Designing an antibody Fv against a molybdopterin synthase subunit

The target is the bacterial molybdopterin synthase sulfur carrier subunit: MVKVKIPHFLRSKGEQEIELEATDIRELIEKLEERIHGVKSIIYDEKGDLNPFINIFVNDEDIRFLEGLDTKLKDGDKILIMPAIAGGDEN

The starting Fv, numbered sequentially along each chain, is: VH: DVQLQESGPSLVKPSQTLSLTCSVTGDSVSKKRWSWIRKFPGNRLEYMGFVDQVGKQLYNPSLKSRISITRDTSKNQYYLDLNSVTTEDTATYYCANESFVYWGQGTLVTVSA VL: DIVLTQSPATLSVTPGNSVSLSCRASQSVYGFYHWYQQKSHESPRLLIKYADELVSGIPSRFSGSGSGTDFTLSINSVETEDFGMYFCQQVGSNGVTFGGGTKLEIK

None of these binders has been made or assayed, so every structure and every effect on binding is a prediction.

Q: What do heavy-chain Arg33Gln and light-chain Val96Phe do to the starting design?

A: Predicted binding is greatly reduced, so the start remains the current lead. In CDR-H1, Arg33 hydrogen-bonds to target Asn55 and the backbone of target Pro52, while Val96 in CDR-L3 rests against target Phe53. The variant cannot be placed reliably on the target, so contacts cannot tell us which swap is responsible.

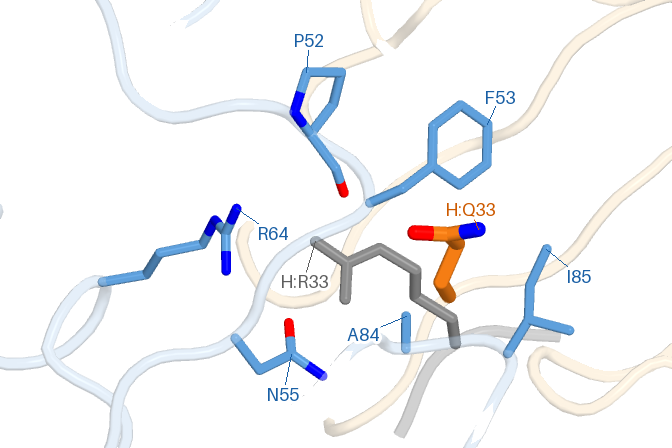
Heavy-chain Arg33Gln near target Pro52, Asn55 and Arg64, with the old side chain gray, the new one orange and target residues blue. These views use one predicted model apiece and draw its polar contacts as dashes; the text follows the consensus of the predictions, so the two can differ.

Q: How does heavy-chain Arg33Leu fare?

A: It is strongly favored by the calculation and becomes the current lead. Leucine gives up arginine's hydrogen bonds but lies against target Pro52 and Phe53, and heavy-chain Glu98 now bonds to target Asn55. The gain plausibly comes from matching a nonpolar patch while removing a positive charge near target Arg64.

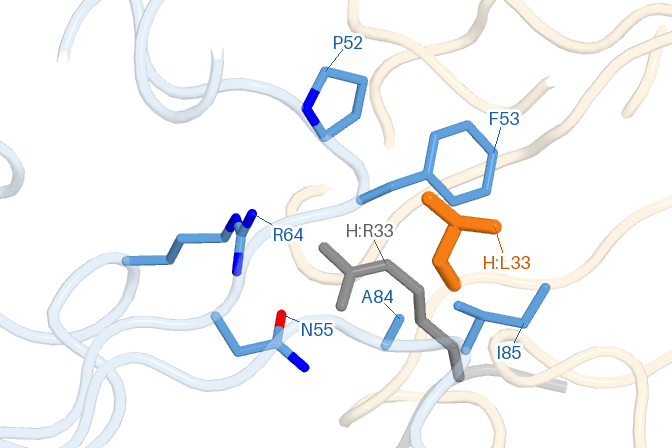
Heavy-chain Arg33Leu near target Pro52, Phe53 and Arg64.

Q: What follows from heavy-chain Glu98Ser and Ser99Gly with light-chain Val91Ile and Val96Pro?

A: Predicted binding is sharply reduced. With both CDR3 loops altered, the binder shifts. Glu98's hydrogen bond to target Asn55 disappears, as do both valines' contacts with target Phe53, and heavy-chain Leu33 leaves its patch. New bonds to target Gly88 and Asn91 apparently do not compensate.

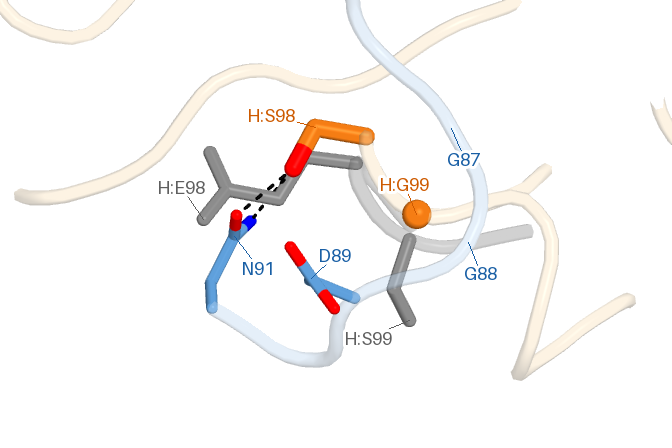
Heavy-chain Glu98Ser and Ser99Gly near target Gly88 and Asn91, with the old binder overlaid on the new pose.

Q: What happens with light-chain Gln89Leu and Ser93Leu in CDR-L3?

A: The calculation disfavors the pair. Leu89 loses glutamine's faint contact with target Ile85, and Leu93 meets target Asp45 and Asn51 just as serine does. A larger hydrophobic group may suit those polar neighbors poorly, though neither swap is isolated.

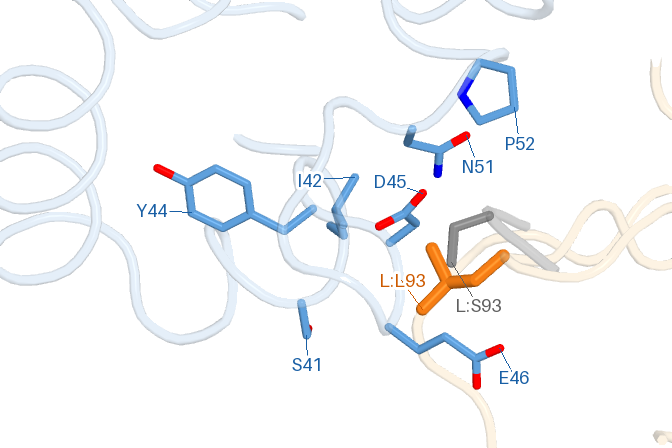
Light-chain Ser93Leu near target Asp45, Glu46 and Asn51.

Q: How does heavy-chain Phe100Tyr perform alongside light-chain Tyr50Arg, Gly92Asp and Ser93Gly?

A: Predicted binding is reduced. Tyr100 keeps target Ile85 but loses target Phe53. In CDR-L2, Arg50 still reaches target Phe9 and Pro83, but trades packing against target Ile85 and Ala86 for a backbone hydrogen bond. Asp92 and Gly93 only graze the target. Thinner nonpolar coverage is one possible cause.

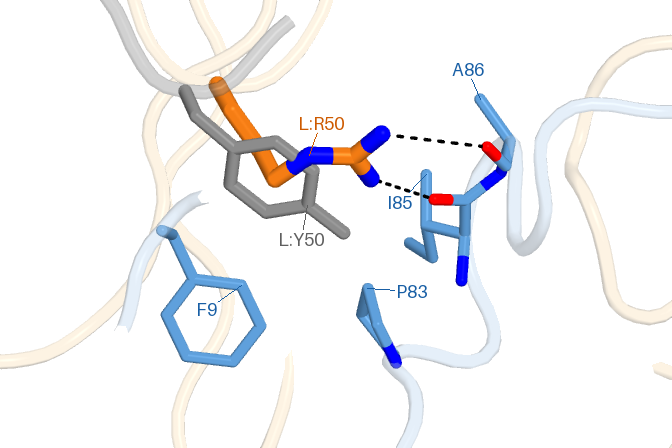
Light-chain Tyr50Arg near target Phe9, Pro83 and Ile85.

Q: What is the effect of heavy-chain Val101Gly?

A: Predicted binding is essentially unchanged, and valine stays. Neither residue makes a lasting target contact from this CDR-H3 position, which probably explains the indifference.

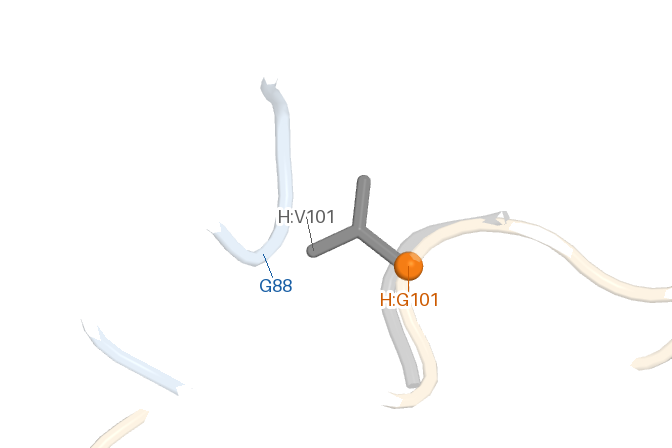
Heavy-chain Val101Gly near target Gly88.

Q: What if the light chain takes Val91Leu, Gly92Leu, Ser93Gly and Val96Asp?

A: This set is heavily disfavored by the calculation. The binder repositions, with Leu91 meeting target Ile85 and Ala86 instead of Phe53, and Asp96 finding no stable partner. Heavy-chain Leu33 also loses target Pro52 and Phe53. As in the third trial, leaving that patch seems costly.

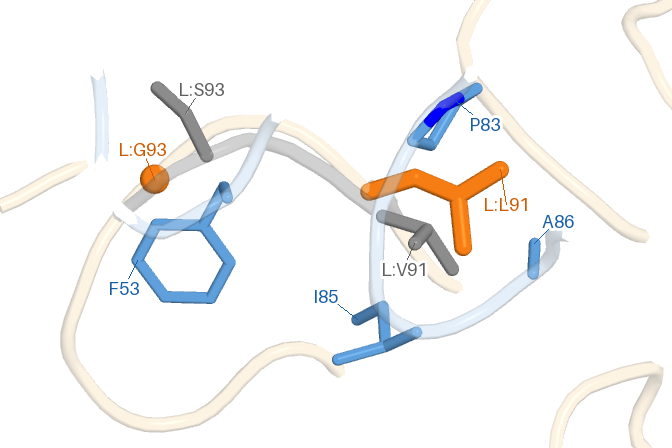
Light-chain Val91Leu and Ser93Gly near target Phe53, Ile85 and Ala86, with the old binder overlaid on the new pose.

Q: What does light-chain Val91Thr do alone?

A: It reduces predicted binding. Threonine keeps valine's contact with target Phe53 and adds target Ile85, but light-chain Tyr30 loses target Gly38 and Ile42, and light-chain Phe32 loses target Pro83. In this background, those losses or a hydroxyl among nonpolar groups may account for the cost.

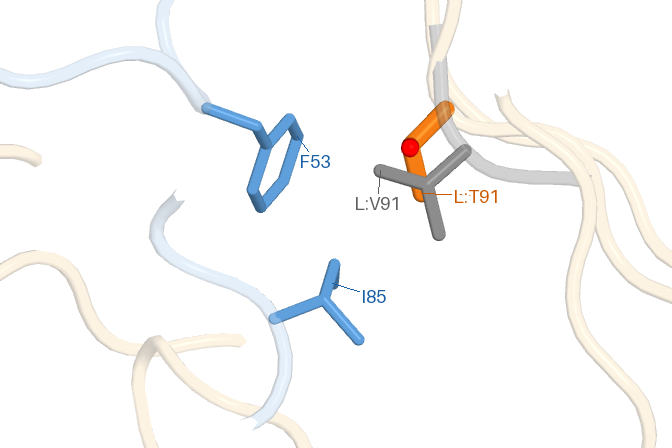
Light-chain Val91Thr near target Phe53 and Ile85.

Q: How do heavy-chain Lys31Ile, Leu33Gln and Ser99Met fare with light-chain Phe32Arg?

A: Predicted binding is greatly reduced, and no dependable arrangement of the complex emerges. In the current lead, Leu33 covers target Pro52 and Phe53, and Phe32 sits among target Phe9, Ile42, Ile54 and Pro83. Polar replacements could disrupt both hydrophobic contacts, although the other swaps, beside target Phe65 and Ile85, may contribute.

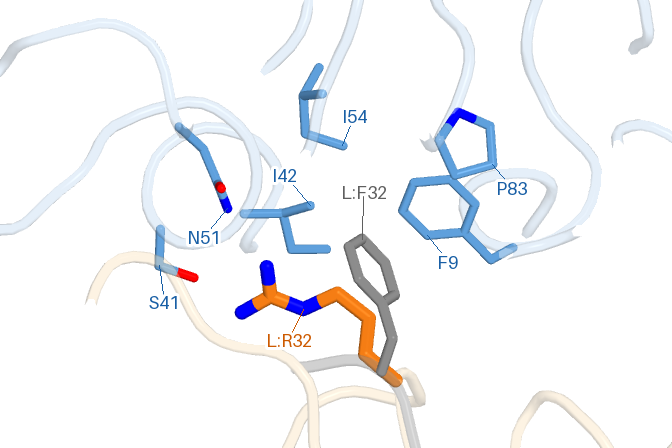
Light-chain Phe32Arg near target Phe9, Ile42, Ile54 and Pro83.

Q: What comes of light-chain Phe32Leu with Gly92Leu?

A: The pair leaves predicted binding about unchanged and is not kept. In CDR-L1, Leu32 retains only target Phe9 from the ring's partners, and Leu92 merely brushes target Phe53. A smaller hydrophobic residue seems adequate at light-chain position 32.

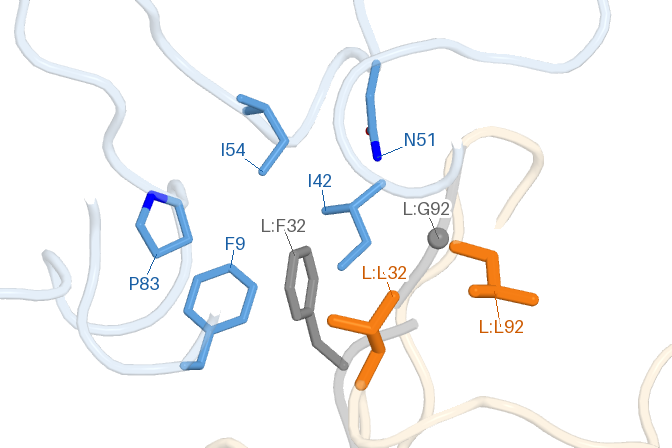
Light-chain Phe32Leu and Gly92Leu near target Phe9, Ile42 and Asn51.

Q: Where do heavy-chain Gln53Tyr and light-chain His34Tyr take the design?

A: The calculation strongly disfavors them. In CDR-H2, Tyr53 stays against target Arg64 and Phe65 but lacks glutamine's hydrogen bond to target Asn55. Tyr34 keeps histidine's contact with target Ile85 and adds a bond to its backbone. Extra bulk may matter, but these contacts hardly explain so large a drop.

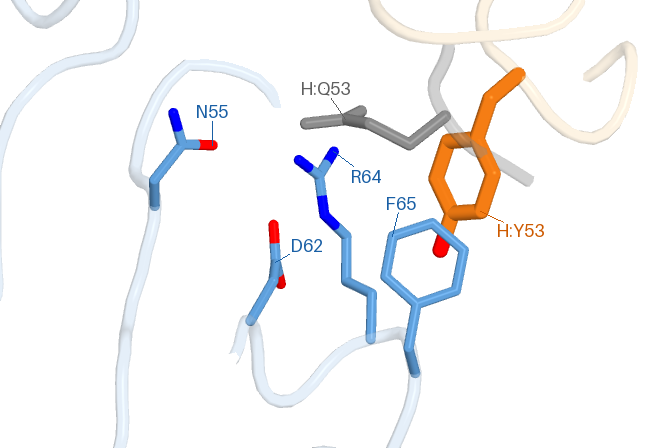
Heavy-chain Gln53Tyr near target Asn55, Arg64 and Phe65.

Q: How does light-chain Phe32Tyr compare with the current lead?

A: Predicted binding is roughly unchanged, so phenylalanine stays. Tyrosine holds target Phe9 and Ile42 while releasing target Ile54 and Pro83, again suggesting that the latter contacts are dispensable.

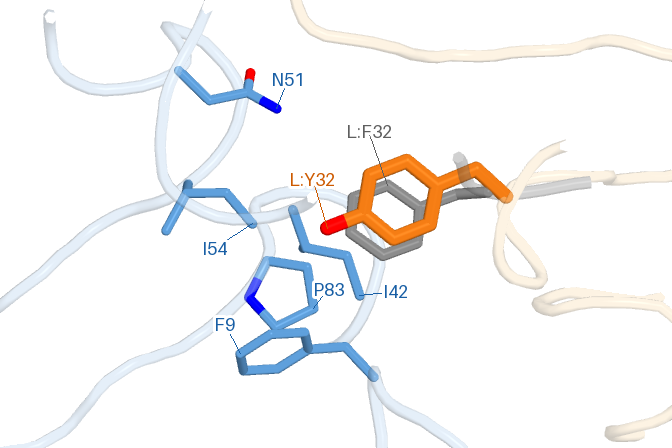
Light-chain Phe32Tyr near target Phe9, Ile42, Ile54 and Pro83.

Q: What results from heavy-chain Gln57Thr with light-chain Gly31Val?

A: Predicted binding is improved, and both swaps enter the current lead. Val31 reaches target Phe9, where glycine has no regular contact, and light-chain Tyr30 gains a hydrogen bond to that residue's backbone. Heavy-chain position 57 stays off the target either way, so added hydrophobic contact in CDR-L1 is the likelier explanation, though this trial cannot separate the swaps.

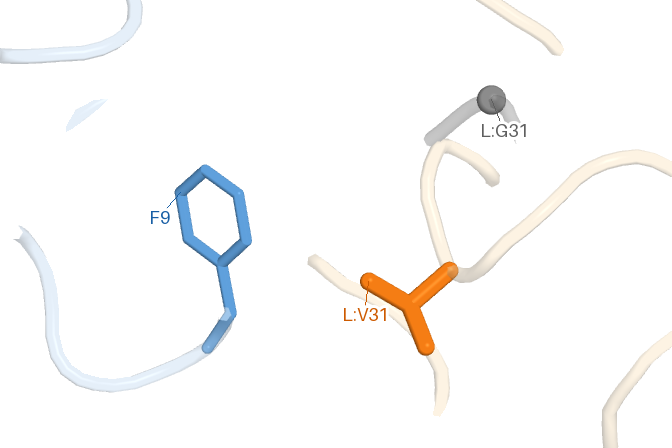
Light-chain Gly31Val near target Phe9, with the old binder overlaid on the new pose.

Q: What does heavy-chain Val101Gly do in this new background?

A: Once more predicted binding is about unchanged. Neither valine nor glycine consistently engages the target, and the swap is set aside.

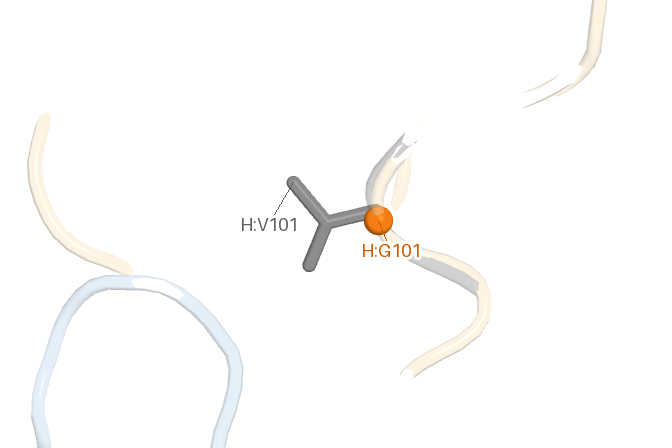
Heavy-chain Val101Gly, with no target residue close enough to draw.

Q: How does light-chain Val91Thr behave when paired with Gly92Val?

A: The combination is disfavored by the calculation. Thr91 only skims target Phe53 and Ile85, against which valine packs. The backbone of Val92 bonds to target Asn51, but heavy-chain Gln53 loses its bond to target Asn55, and light-chain Tyr30 its bond to target Phe9. The losses presumably outweigh the gains.

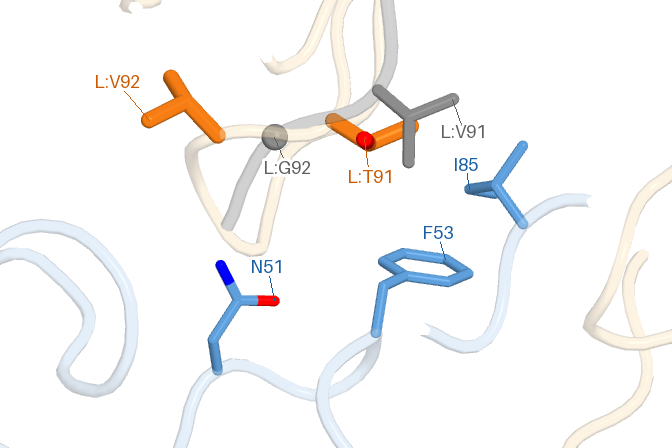
Light-chain Val91Thr and Gly92Val near target Asn51, Phe53 and Ile85.

Q: What about light-chain Asn94Ser?

A: Predicted binding is effectively unchanged, and asparagine is retained. One small polar residue replaces another in CDR-L3, and neither has a persistent target partner in this design.

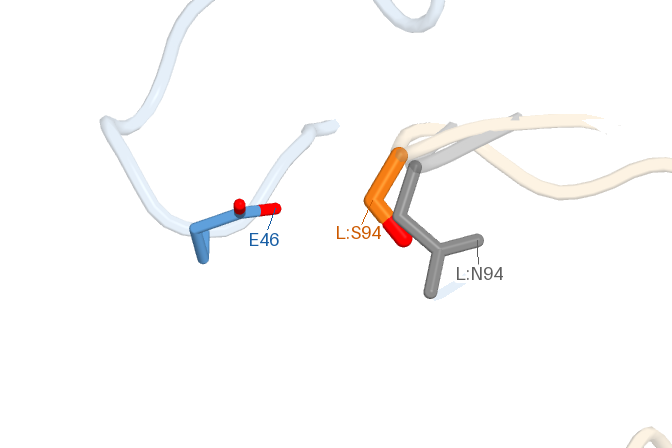
Light-chain Asn94Ser near target Glu46.

Q: What happens when heavy-chain Ser30Gly joins light-chain Phe32Leu, Val91Thr and Ser93Ala?

A: Predicted binding is improved, and all four swaps are kept. Ala93 retains serine's contact with target Asp45 and forms a backbone-to-backbone hydrogen bond with target Glu46. Thr91 preserves packing against target Phe53 and Ile85 while its backbone bonds to target Asn51. Leu32 keeps target Ile42 but not Phe9, and heavy-chain position 30 still just grazes target Phe65. Elsewhere, heavy-chain Ser99 gains a backbone bond with target Ala86. The added backbone bonds may drive the gain, but no single swap earns the credit, and Val91Thr is disfavored alone in an earlier background.

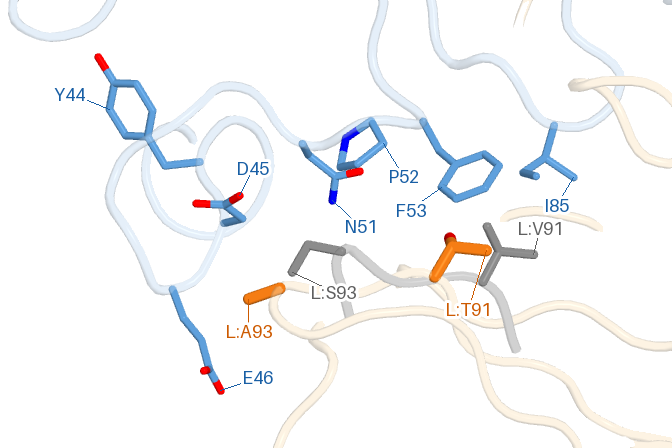
Light-chain Ser93Ala and Val91Thr near target Asp45, Glu46, Asn51 and Phe53.

This design is the best overall, with a confidently modelled interface and predicted binding greatly improved over the start. It carries heavy-chain Ser30Gly, Arg33Leu and Gln57Thr, and light-chain Gly31Val, Phe32Leu, Val91Thr and Ser93Ala.

Its sequence is: VH: DVQLQESGPSLVKPSQTLSLTCSVTGDSVGKKLWSWIRKFPGNRLEYMGFVDQVGKTLYNPSLKSRISITRDTSKNQYYLDLNSVTTEDTATYYCANESFVYWGQGTLVTVSA VL: DIVLTQSPATLSVTPGNSVSLSCRASQSVYVLYHWYQQKSHESPRLLIKYADELVSGIPSRFSGSGSGTDFTLSINSVETEDFGMYFCQQTGANGVTFGGGTKLEIK

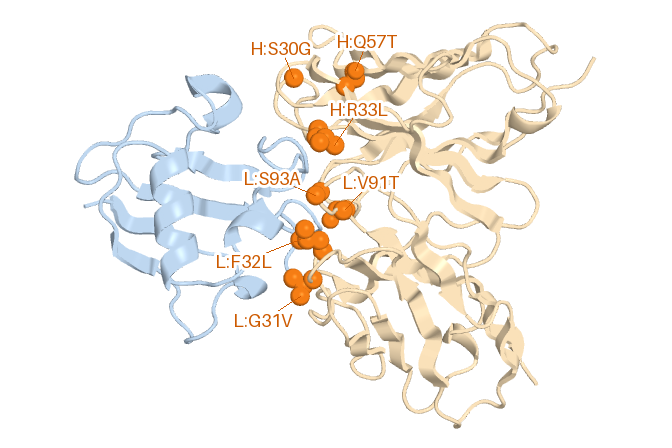
The final complex, with the target pale blue, the binder pale orange and side chains that differ from the start as orange spheres.

The predictions chiefly favor nonpolar coverage of target Pro52, Phe53 and Ile85. Leucine at heavy-chain position 33 gives the clearest gain, and heavy-chain Phe50 and Phe100 and light-chain Val96 share that surface. Light-chain position 91 appears to suit a compact branched residue, either valine or, with suitable accompanying swaps, threonine. A second patch, around target Phe9 and Ile42, takes light-chain Tyr30, Val31 and Tyr50, with leucine or an aromatic ring at light-chain position 32.

Around these patches, the favored design uses hydrogen bonds, from heavy-chain Glu98 to target Asn55 and from the CDR3 backbones to target Glu46, Asn51 and Ala86, with a small alanine at light-chain position 93.

The predictions argue against arginine at heavy-chain position 33, close to target Arg64. Less certainly, because the evidence comes from combined swaps, they discourage glutamine there, arginine at light-chain positions 32 and 50, paired tyrosines at heavy-chain 53 and light-chain 34, and CDR3 changes that pull the binder off target Pro52 and Phe53.